The target is an HTH araC/xylS-type domain-containing protein from Paenibacillus, and the sequence used here may be just one domain of it.

Target sequence: MASIAERIGISPAYLSSVFSQREQEGYIKFLTRIRMEQAAKLLKQSPKQKIYDIAVKVGYISSKHFSHVFKQHYGVPPGEYQEQ

The starting design is a helical minibinder of 74 residues: SYALDAGANMAYNLALRNPELAEAILRGLVRRYGARRMRRKLDELKREAGEGHLSEAMRIFFEIFERVVREAEQ

Backbone model:
Amino acid sequence: MASIAERIGISPAYLSSVFSQREQEGYIKFLTRIRMEQAAKLLKQSPKQKIYDIAVKVGYISSKHFSHVFKQHYGVPPGEYQEQ
Amino acid sequence: SYALDAGANMAYNLALRNPELAEAILRGLVRRYGARRMRRKLDELKREAGEGHLSEAMRIFFEIFERVVREAEQ
């Protein structure tokens, strides 16, 4: 799997100033999992709340990006998940 | 691109607590994707956030992003 730096097009030197490549990958995977689990809860608890508002609550500035990550994680877009 | 979106989101998540690292990430994205592409992304994110009151984190993130892109356009 490509490193976080390679996936987001950032110099490895910049990210190395914060933490190791393994720590970067582990942190992102863990944070993504936590966020997707929280998003799924919010989607079911708030069936009328807009997807953008849920995305922001779990740490995403873009509902488009959030929806892509959510679909990767759960196999369906968050709007569909919300209505199930 | 997913990599662009993930990087921008990381910068957003860091904007309040570590603005220097957020700026470094955004500068790196501009180097990889170019000023024009990053201007379009910034405009897209601003449109989605709307004209209402932004959170402090959003405000700082957009301020940094705008400054980085503007510098690259010169």

The site centers on a target loop running from G59 to S62, flanked by helices that carry R35, Y52, V56, S63, H65 and H68. All structures and binding changes here come from computer predictions of the interface, not from measurement. Each variant is made from, and compared with, the best design so far, called the parent sequence.

## Variant 1: position 58

Binder M58, in helix 4, rests against target V56 and I61. What does M58->Q do?

It is predicted to impair binding, and no reliable pose emerges. A polar amide is plausibly a poorer partner than methionine for these hydrophobic side chains.

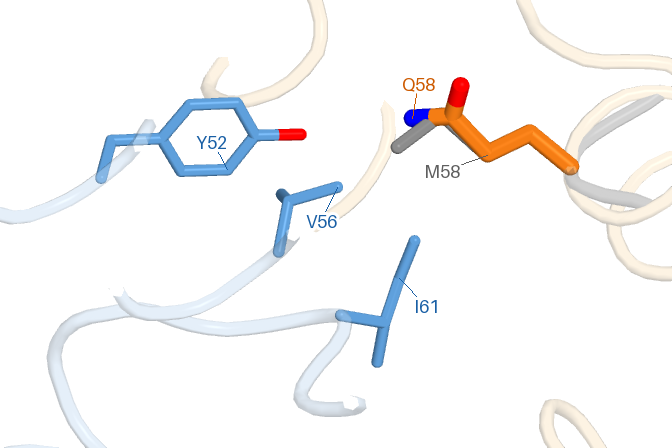
M58->Q laid onto the parent's pose, with the old side chain gray, the new one orange, and target Y52, V56 and I61 blue. In every panel, a dashed line is a polar contact in that particular model; the description keeps to bonds found in a majority of the models.

## Variant 2: positions 2, 24, 32 and 49

Binder Y2 lies against target H68, and binder A24 against target Y14. Binder R32 grazes target E6, I8 and G9, while binder A49 grazes target Y52. How do Y2->F, A24->L, R32->H and A49->G fare together?

The predicted effect is strongly negative, and the binder's placement is uncertain. Glycine may loosen helix 3, but no mutation can be singled out.

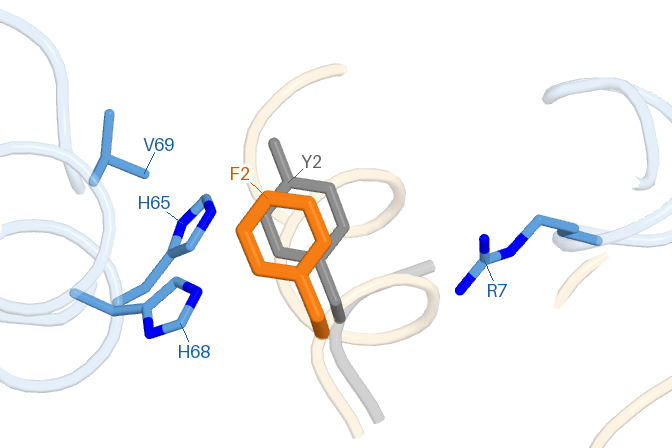
Y2->F with target R7, H65, H68 and V69.

## Variant 3: positions 2, 9, 58 and 71

Binder N9, in helix 1, hydrogen-bonds to the target backbone at G59 and I61 and touches target Y60 and H65. Binder Y2 meets target H68, binder M58 meets target V56 and I61, and binder E71 has no steady partner. What follows from Y2->F, N9->Q, M58->Q and E71->A?

The set is predicted to impair binding greatly, leaving no dependable pose. M58->Q is unfavorable alone, and a longer amide at position 9 may add a poor fit to the loop.

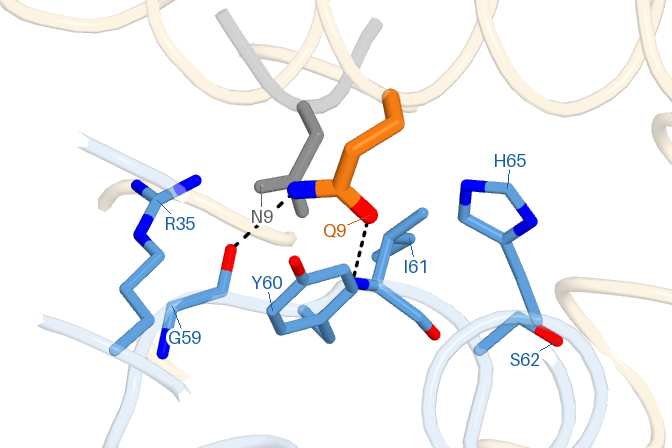
N9->Q with target R35, G59 to S62, and H65.

## Variant 4: position 24

Binder A24, in helix 2, touches target Y14. What happens with A24->R?

The predicted effect is strongly positive, and R24 enters the parent sequence. It still lies against target Y14, and elsewhere binder F61 gains contact with target I61. Arginine can cover more of an aromatic ring than alanine, which may help seat the whole binder.

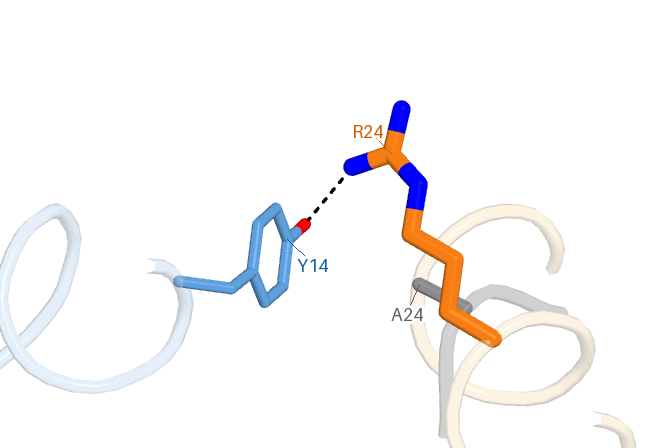
A24->R with target Y14.

## Variant 5: positions 5, 32, 48 and 58

Binder E48, in helix 3, touches target Y52 and hydrogen-bonds to the side chain and backbone of target S63. Binder D5 meets target H65, binder R32 brushes target E6 and G9, and binder M58 meets target V56 and I61. What do D5->S, R32->K, E48->L and M58->Y do?

They are predicted to impair binding severely, with no clear pose. Leucine's side chain cannot accept hydrogen bonds from target S63, which is one possible cause.

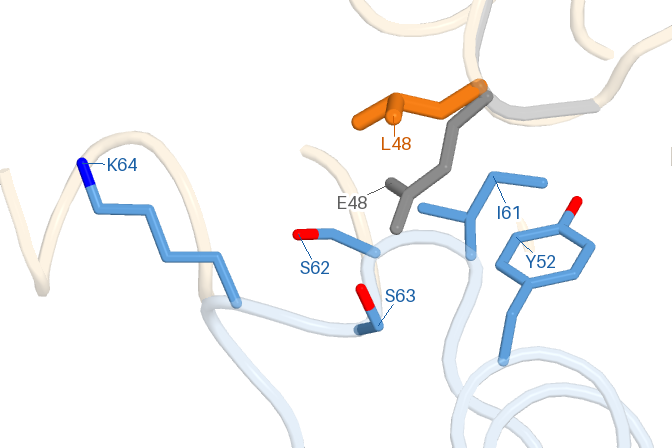
E48->L laid onto the parent's pose, with target Y52 and I61 to K64.

## Variant 6: positions 2, 13, 16 and 46

Binder N13, in helix 1, hydrogen-bonds to target R35 and the backbone of target G59. Binder Y2 touches target H68, while binder L16 and K46 lack steady contacts. How do Y2->D, N13->D, L16->E and K46->R fare?

The predicted effect is large and negative. In a shifted pose, binder D2 hydrogen-bonds to target H68 and binder D13 forms a salt bridge with target R35, while binder E16 and R46 stay unengaged. The new bonds may not repay the lost one to target G59.

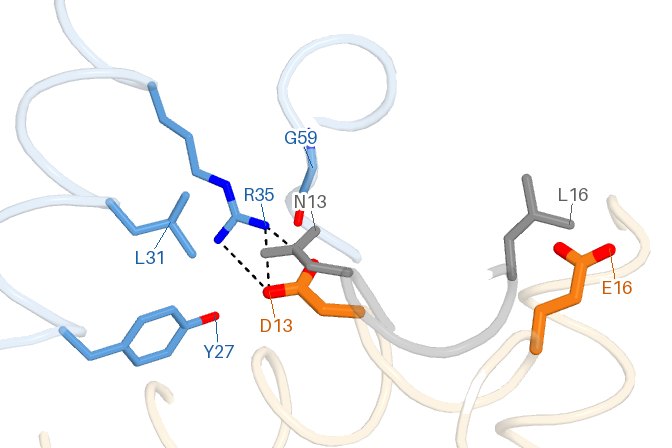
N13->D and L16->E with target Y27, L31, R35 and G59.

## Variant 7: positions 2, 6, 28 and 48

Binder Y2 meets target H68, binder A6 skims target I8 and H65, and binder E48 engages target Y52 and S63. Binder G28 has no steady partner. What comes of Y2->T, A6->D, G28->R and E48->I?

This combination is predicted to impair binding sharply, and its pose is unresolved. Losing the hydrogen bonds to target S63 is again a candidate cause, as is placing a charge at binder position 6.

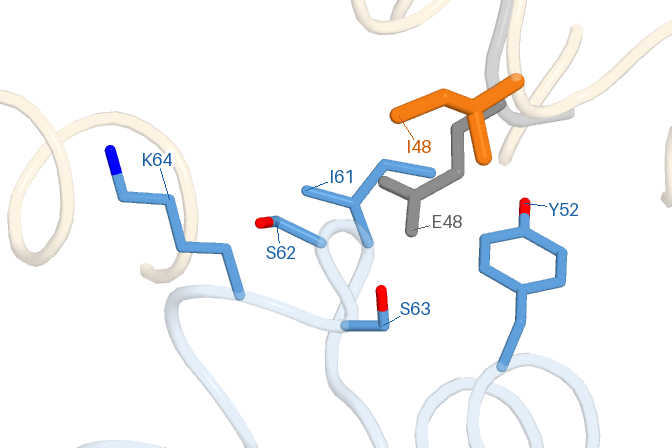
E48->I laid onto the parent's pose, with target Y52 and I61 to K64.

## Variant 8: position 13

Binder N13 links target R35 and the G59 backbone. What does N13->A do alone?

Its predicted effect is strongly negative, and the binder cannot be placed reliably. A methyl group cannot replace the amide's hydrogen bonds, which suggests that they help anchor helix 1.

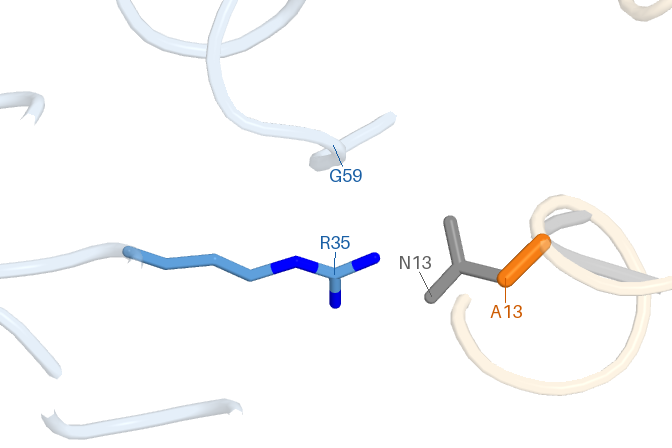
N13->A laid onto the parent's pose, with target R35 and G59.

## Variant 9: positions 2, 6, 25 and 48

Binder Y2 and I25 touch target H68 and I10, respectively. Binder A6 grazes target I8 and H65, and binder E48 holds target Y52 and S63. What is the effect of Y2->H, A6->Y, I25->Y and E48->H?

Together they are predicted to impair binding greatly. The binder moves, bringing its Y6 against target H65, but binder H2 and Y25 have no steady contacts and binder H48 only brushes target Y52. The lost contacts probably outweigh the new one.

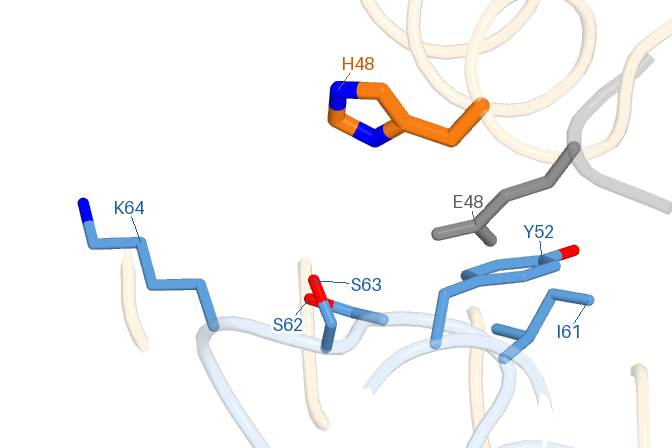
E48->H with target Y52 and I61 to K64.

## Variant 10: positions 2, 9, 25 and 26

Binder N9 bonds to the target loop's backbone, binder Y2 and I25 meet target H68 and I10, and binder L26 has no steady contact. How do Y2->D, N9->Q, I25->A and L26->F fare?

The predicted effect is negative. Binder Q9 keeps the asparagine's contacts, binder D2 only grazes target H68, and binder A25 and F26 are unengaged. Binder M10 gains target I28, but binder N13 loses its bond to target G59, and binder L45 and M58 lose target I61 and V56, respectively. These scattered losses may explain the decline.

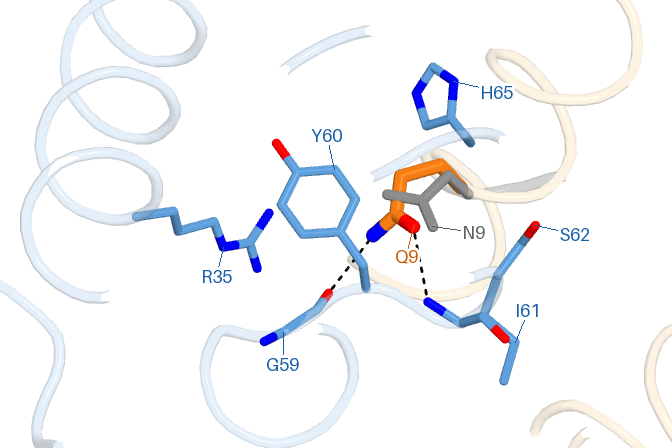
N9->Q, with the old binder laid onto the new pose, beside target R35, G59 to S62, and H65.

## Variant 11: position 9

Binder N9 bonds to the backbone of target G59 and I61, beside target Y60 and H65. What does N9->Q do by itself?

It is predicted to impair binding severely. Binder Q9 retains those contacts and binder E48 gains target S62, but binder Y12 loses target Y60 and binder N13 loses its bond to target G59. The extra methylene probably nudges its neighbors off the loop. The contacts do not explain why variant 10 suffers less.

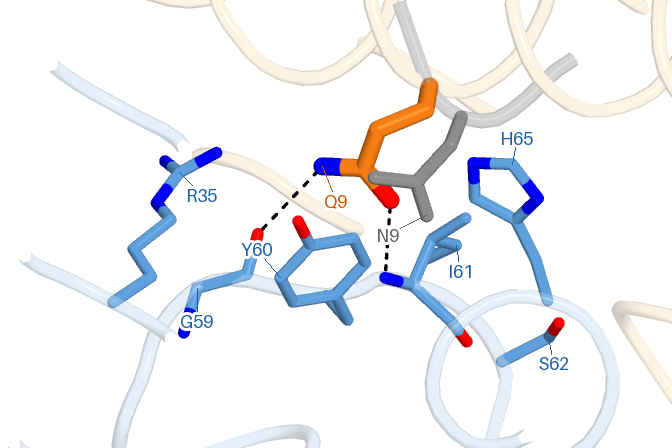
N9->Q with target R35, G59 to S62, and H65.

## Variant 12: positions 5, 21, 24 and 45

Binder L21 and R24 lie against target Y14, binder D5 against target H65, and binder L45 against target I61 and S62. What follows from D5->E, L21->W, R24->T and L45->M?

A large negative effect is predicted, without a trustworthy pose. Removing the favorable arginine probably contributes, and tryptophan may crowd target Y14.

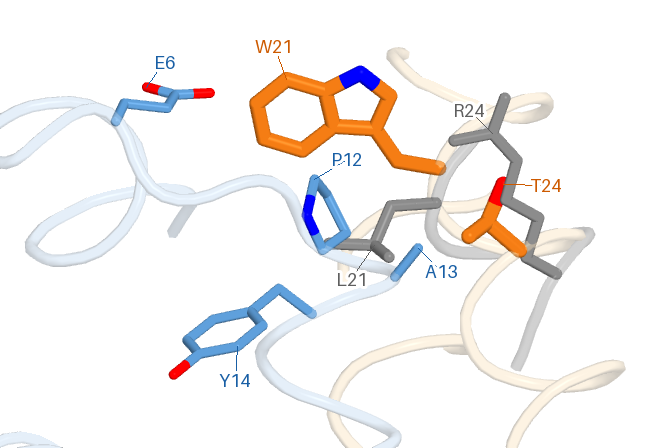
L21->W and R24->T with target E6, P12, A13 and Y14.

## Variant 13: position 58

Binder M58 still touches target V56 and I61. How does M58->Q fare now that the parent sequence carries R24?

The predicted effect is again negative. Binder Q58 hydrogen-bonds to target Y52 but gives up methionine's hydrophobic contacts, apparently a poor trade in this setting.

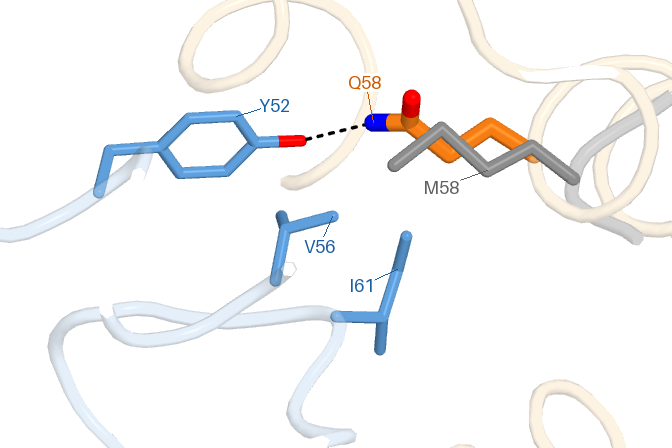
M58->Q with target Y52, V56 and I61.

## Variant 14: position 13

Binder N13 hydrogen-bonds to the positively charged target R35 and to the backbone of target G59. What does N13->D do alone?

It is predicted to impair binding greatly. Binder D13 forms a salt bridge with target R35, but the backbone bond disappears, and binder N9 and Y12 lose target H65 and Y60, respectively. Like alanine, aspartate lacks the amide NH2, so the ability to donate a hydrogen bond probably matters more here than charge.

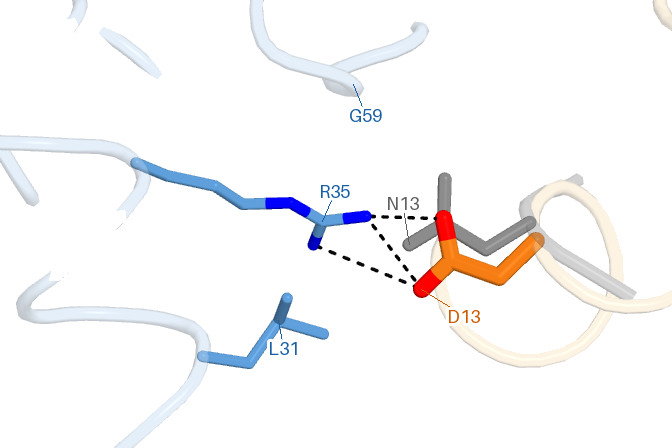
N13->D with target L31, R35 and G59.

## Variant 15: positions 2, 9, 25 and 45

Binder N9 and L45 sit on the target loop, while binder Y2 and I25 touch target H68 and I10. What comes of Y2->L, N9->F, I25->W and L45->Y?

The predicted effect is strongly negative, and no convincing pose is found. Phenylalanine cannot make asparagine's bonds to the backbone, and the added rings may be too bulky.

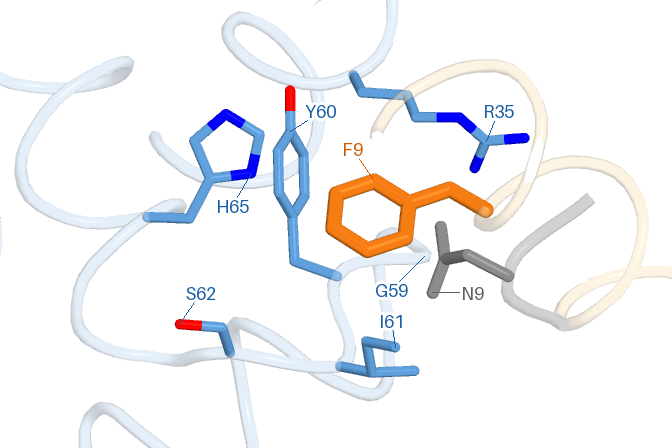
N9->F with target R35, G59 to S62, and H65.

## Variant 16: positions 9, 49, 58 and 62

Binder N9 bonds to the target loop, and binder M58 covers target V56 and I61. Binder A49 and F62 lightly touch target Y52 and I61, respectively. What do N9->Y, A49->L, M58->V and F62->R do?

They are predicted to impair binding sharply, leaving the pose uncertain. Possible causes include the missing amide at binder position 9 and a new charge near hydrophobic target I61.

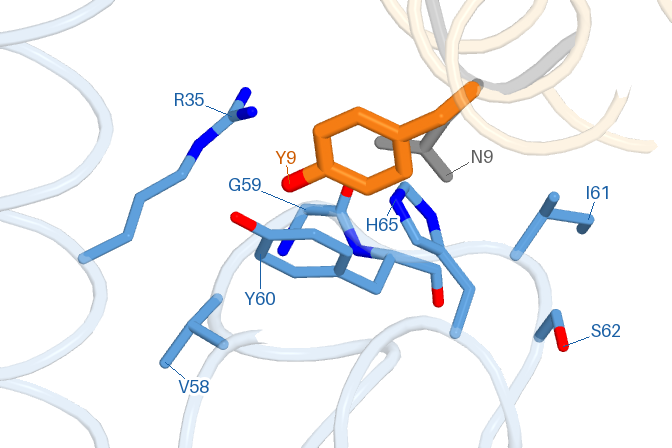
N9->Y laid onto the parent's pose, with target R35, V58 to S62, and H65.

## Variant 17: positions 6, 7, 21 and 61

Binder A6 skims target I8 and H65, and binder G7 skims target I8. Binder L21 rests on target Y14, and binder F61 on target I61. How do A6->K, G7->A, L21->R and F61->Q fare?

The predicted effect is large and negative. The pose shifts and binder E48 gains target S62, but binder A7 and R21 have no steady partners, and binder K6 and Q61 only graze target H65 and I61. Lost hydrophobic packing is a plausible cause.

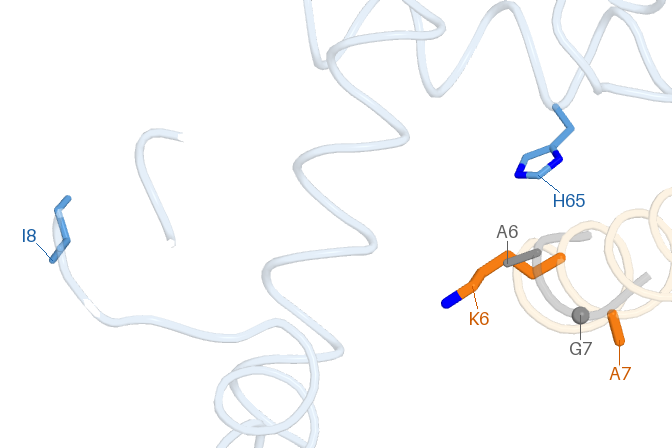
A6->K and G7->A with target I8 and H65.

## Variant 18: positions 2, 9, 24 and 45

Binder Y2 and R24 meet target H68 and Y14, while binder N9 and L45 contact the target loop. What happens with Y2->H, N9->A, R24->H and L45->F?

The set is predicted to impair binding severely, with no reliable placement. It removes both the loop-binding amide and the favorable arginine, and either loss could contribute.

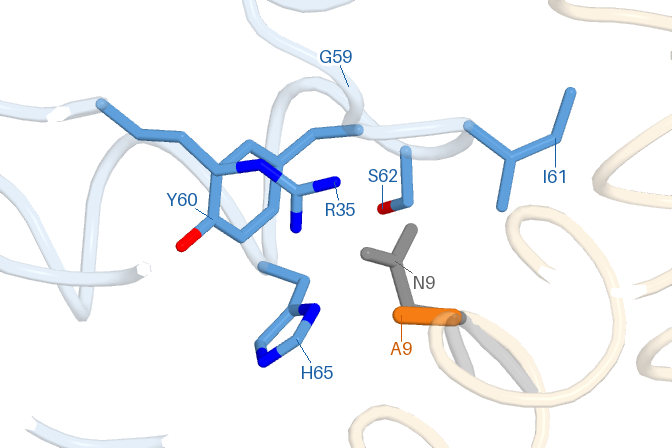
N9->A laid onto the parent's pose, with target R35, G59 to S62, and H65.

## Variant 19: positions 2, 10, 52 and 58

Binder Y2 touches target H68, binder M10 touches target I8, and binder M58 touches target V56 and I61. Binder G52, in a loop, has no steady contact. What follows from Y2->F, M10->R, G52->R and M58->Q?

They are predicted to improve binding, and all are carried forward. In a shifted pose, binder R52 lies against target Y52 and forms a salt bridge with target D53. Binder F2 spans target H65 and H68, binder Q58 hydrogen-bonds to target Y52 while touching target V56, and binder R10 is unengaged. Binder E48 adds a hydrogen bond to target S62, and binder F62 settles against target I61.

The salt bridge and new pose may offset the cost of M58->Q or give glutamine a better setting, but no variant isolates the source of the gain.

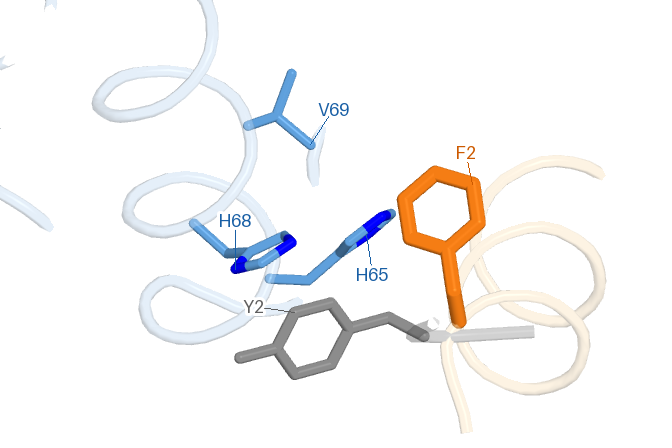
Y2->F with target H65, H68 and V69.

## What this target wants

The best design is variant 19, which carries Y2->F, M10->R, A24->R, G52->R and M58->Q. Its interface is modelled with confidence, and its predicted binding is far better than that of the start.

Final sequence: SFALDAGANRAYNLALRNPELAERILRGLVRRYGARRMRRKLDELKREAGERHLSEAQRIFFEIFERVVREAEQ

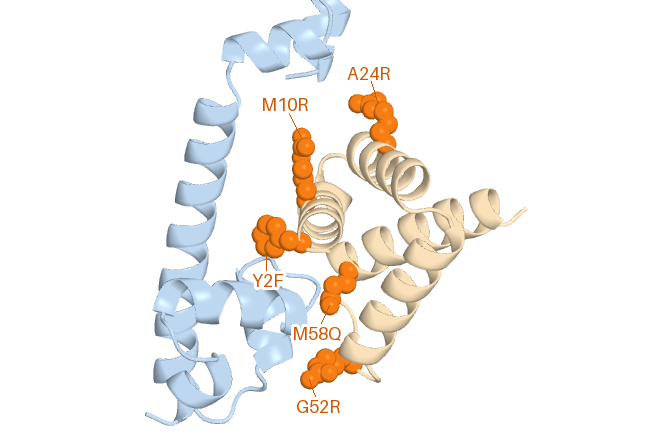
The final complex, with the target pale blue, the binder pale orange, and side chains that differ from the start as orange spheres.

The predictions favor short amides that bond to the backbone of the target loop: binder N9 for target G59 and I61, and binder N13 for target G59 and the nearby R35 side chain. Around them, binder Y12, L45, F61 and F62 supply aromatic and hydrophobic surface for target I61. Binder position 48 appears to need a hydrogen-bond acceptor such as glutamate for target S62 and S63, although it is only ever changed alongside other positions.

At the edges, the favored design places binder F2 and D5 by the target's histidines, and binder R52 and Q58 along target Y52, D53 and V56. Arginine at binder position 24 gives the only isolated gain, though it is not among the steady contacts of the final pose.

The predictions argue against lengthening binder N9, replacing binder N13 with alanine or aspartate, or introducing M58->Q alone. Combinations that remove binder E48 or put polar residues at binder position 61 or 62 also fare poorly. On this target, a new salt bridge or hydrogen bond looks favorable only when the backbone bonds and the packing around the loop survive.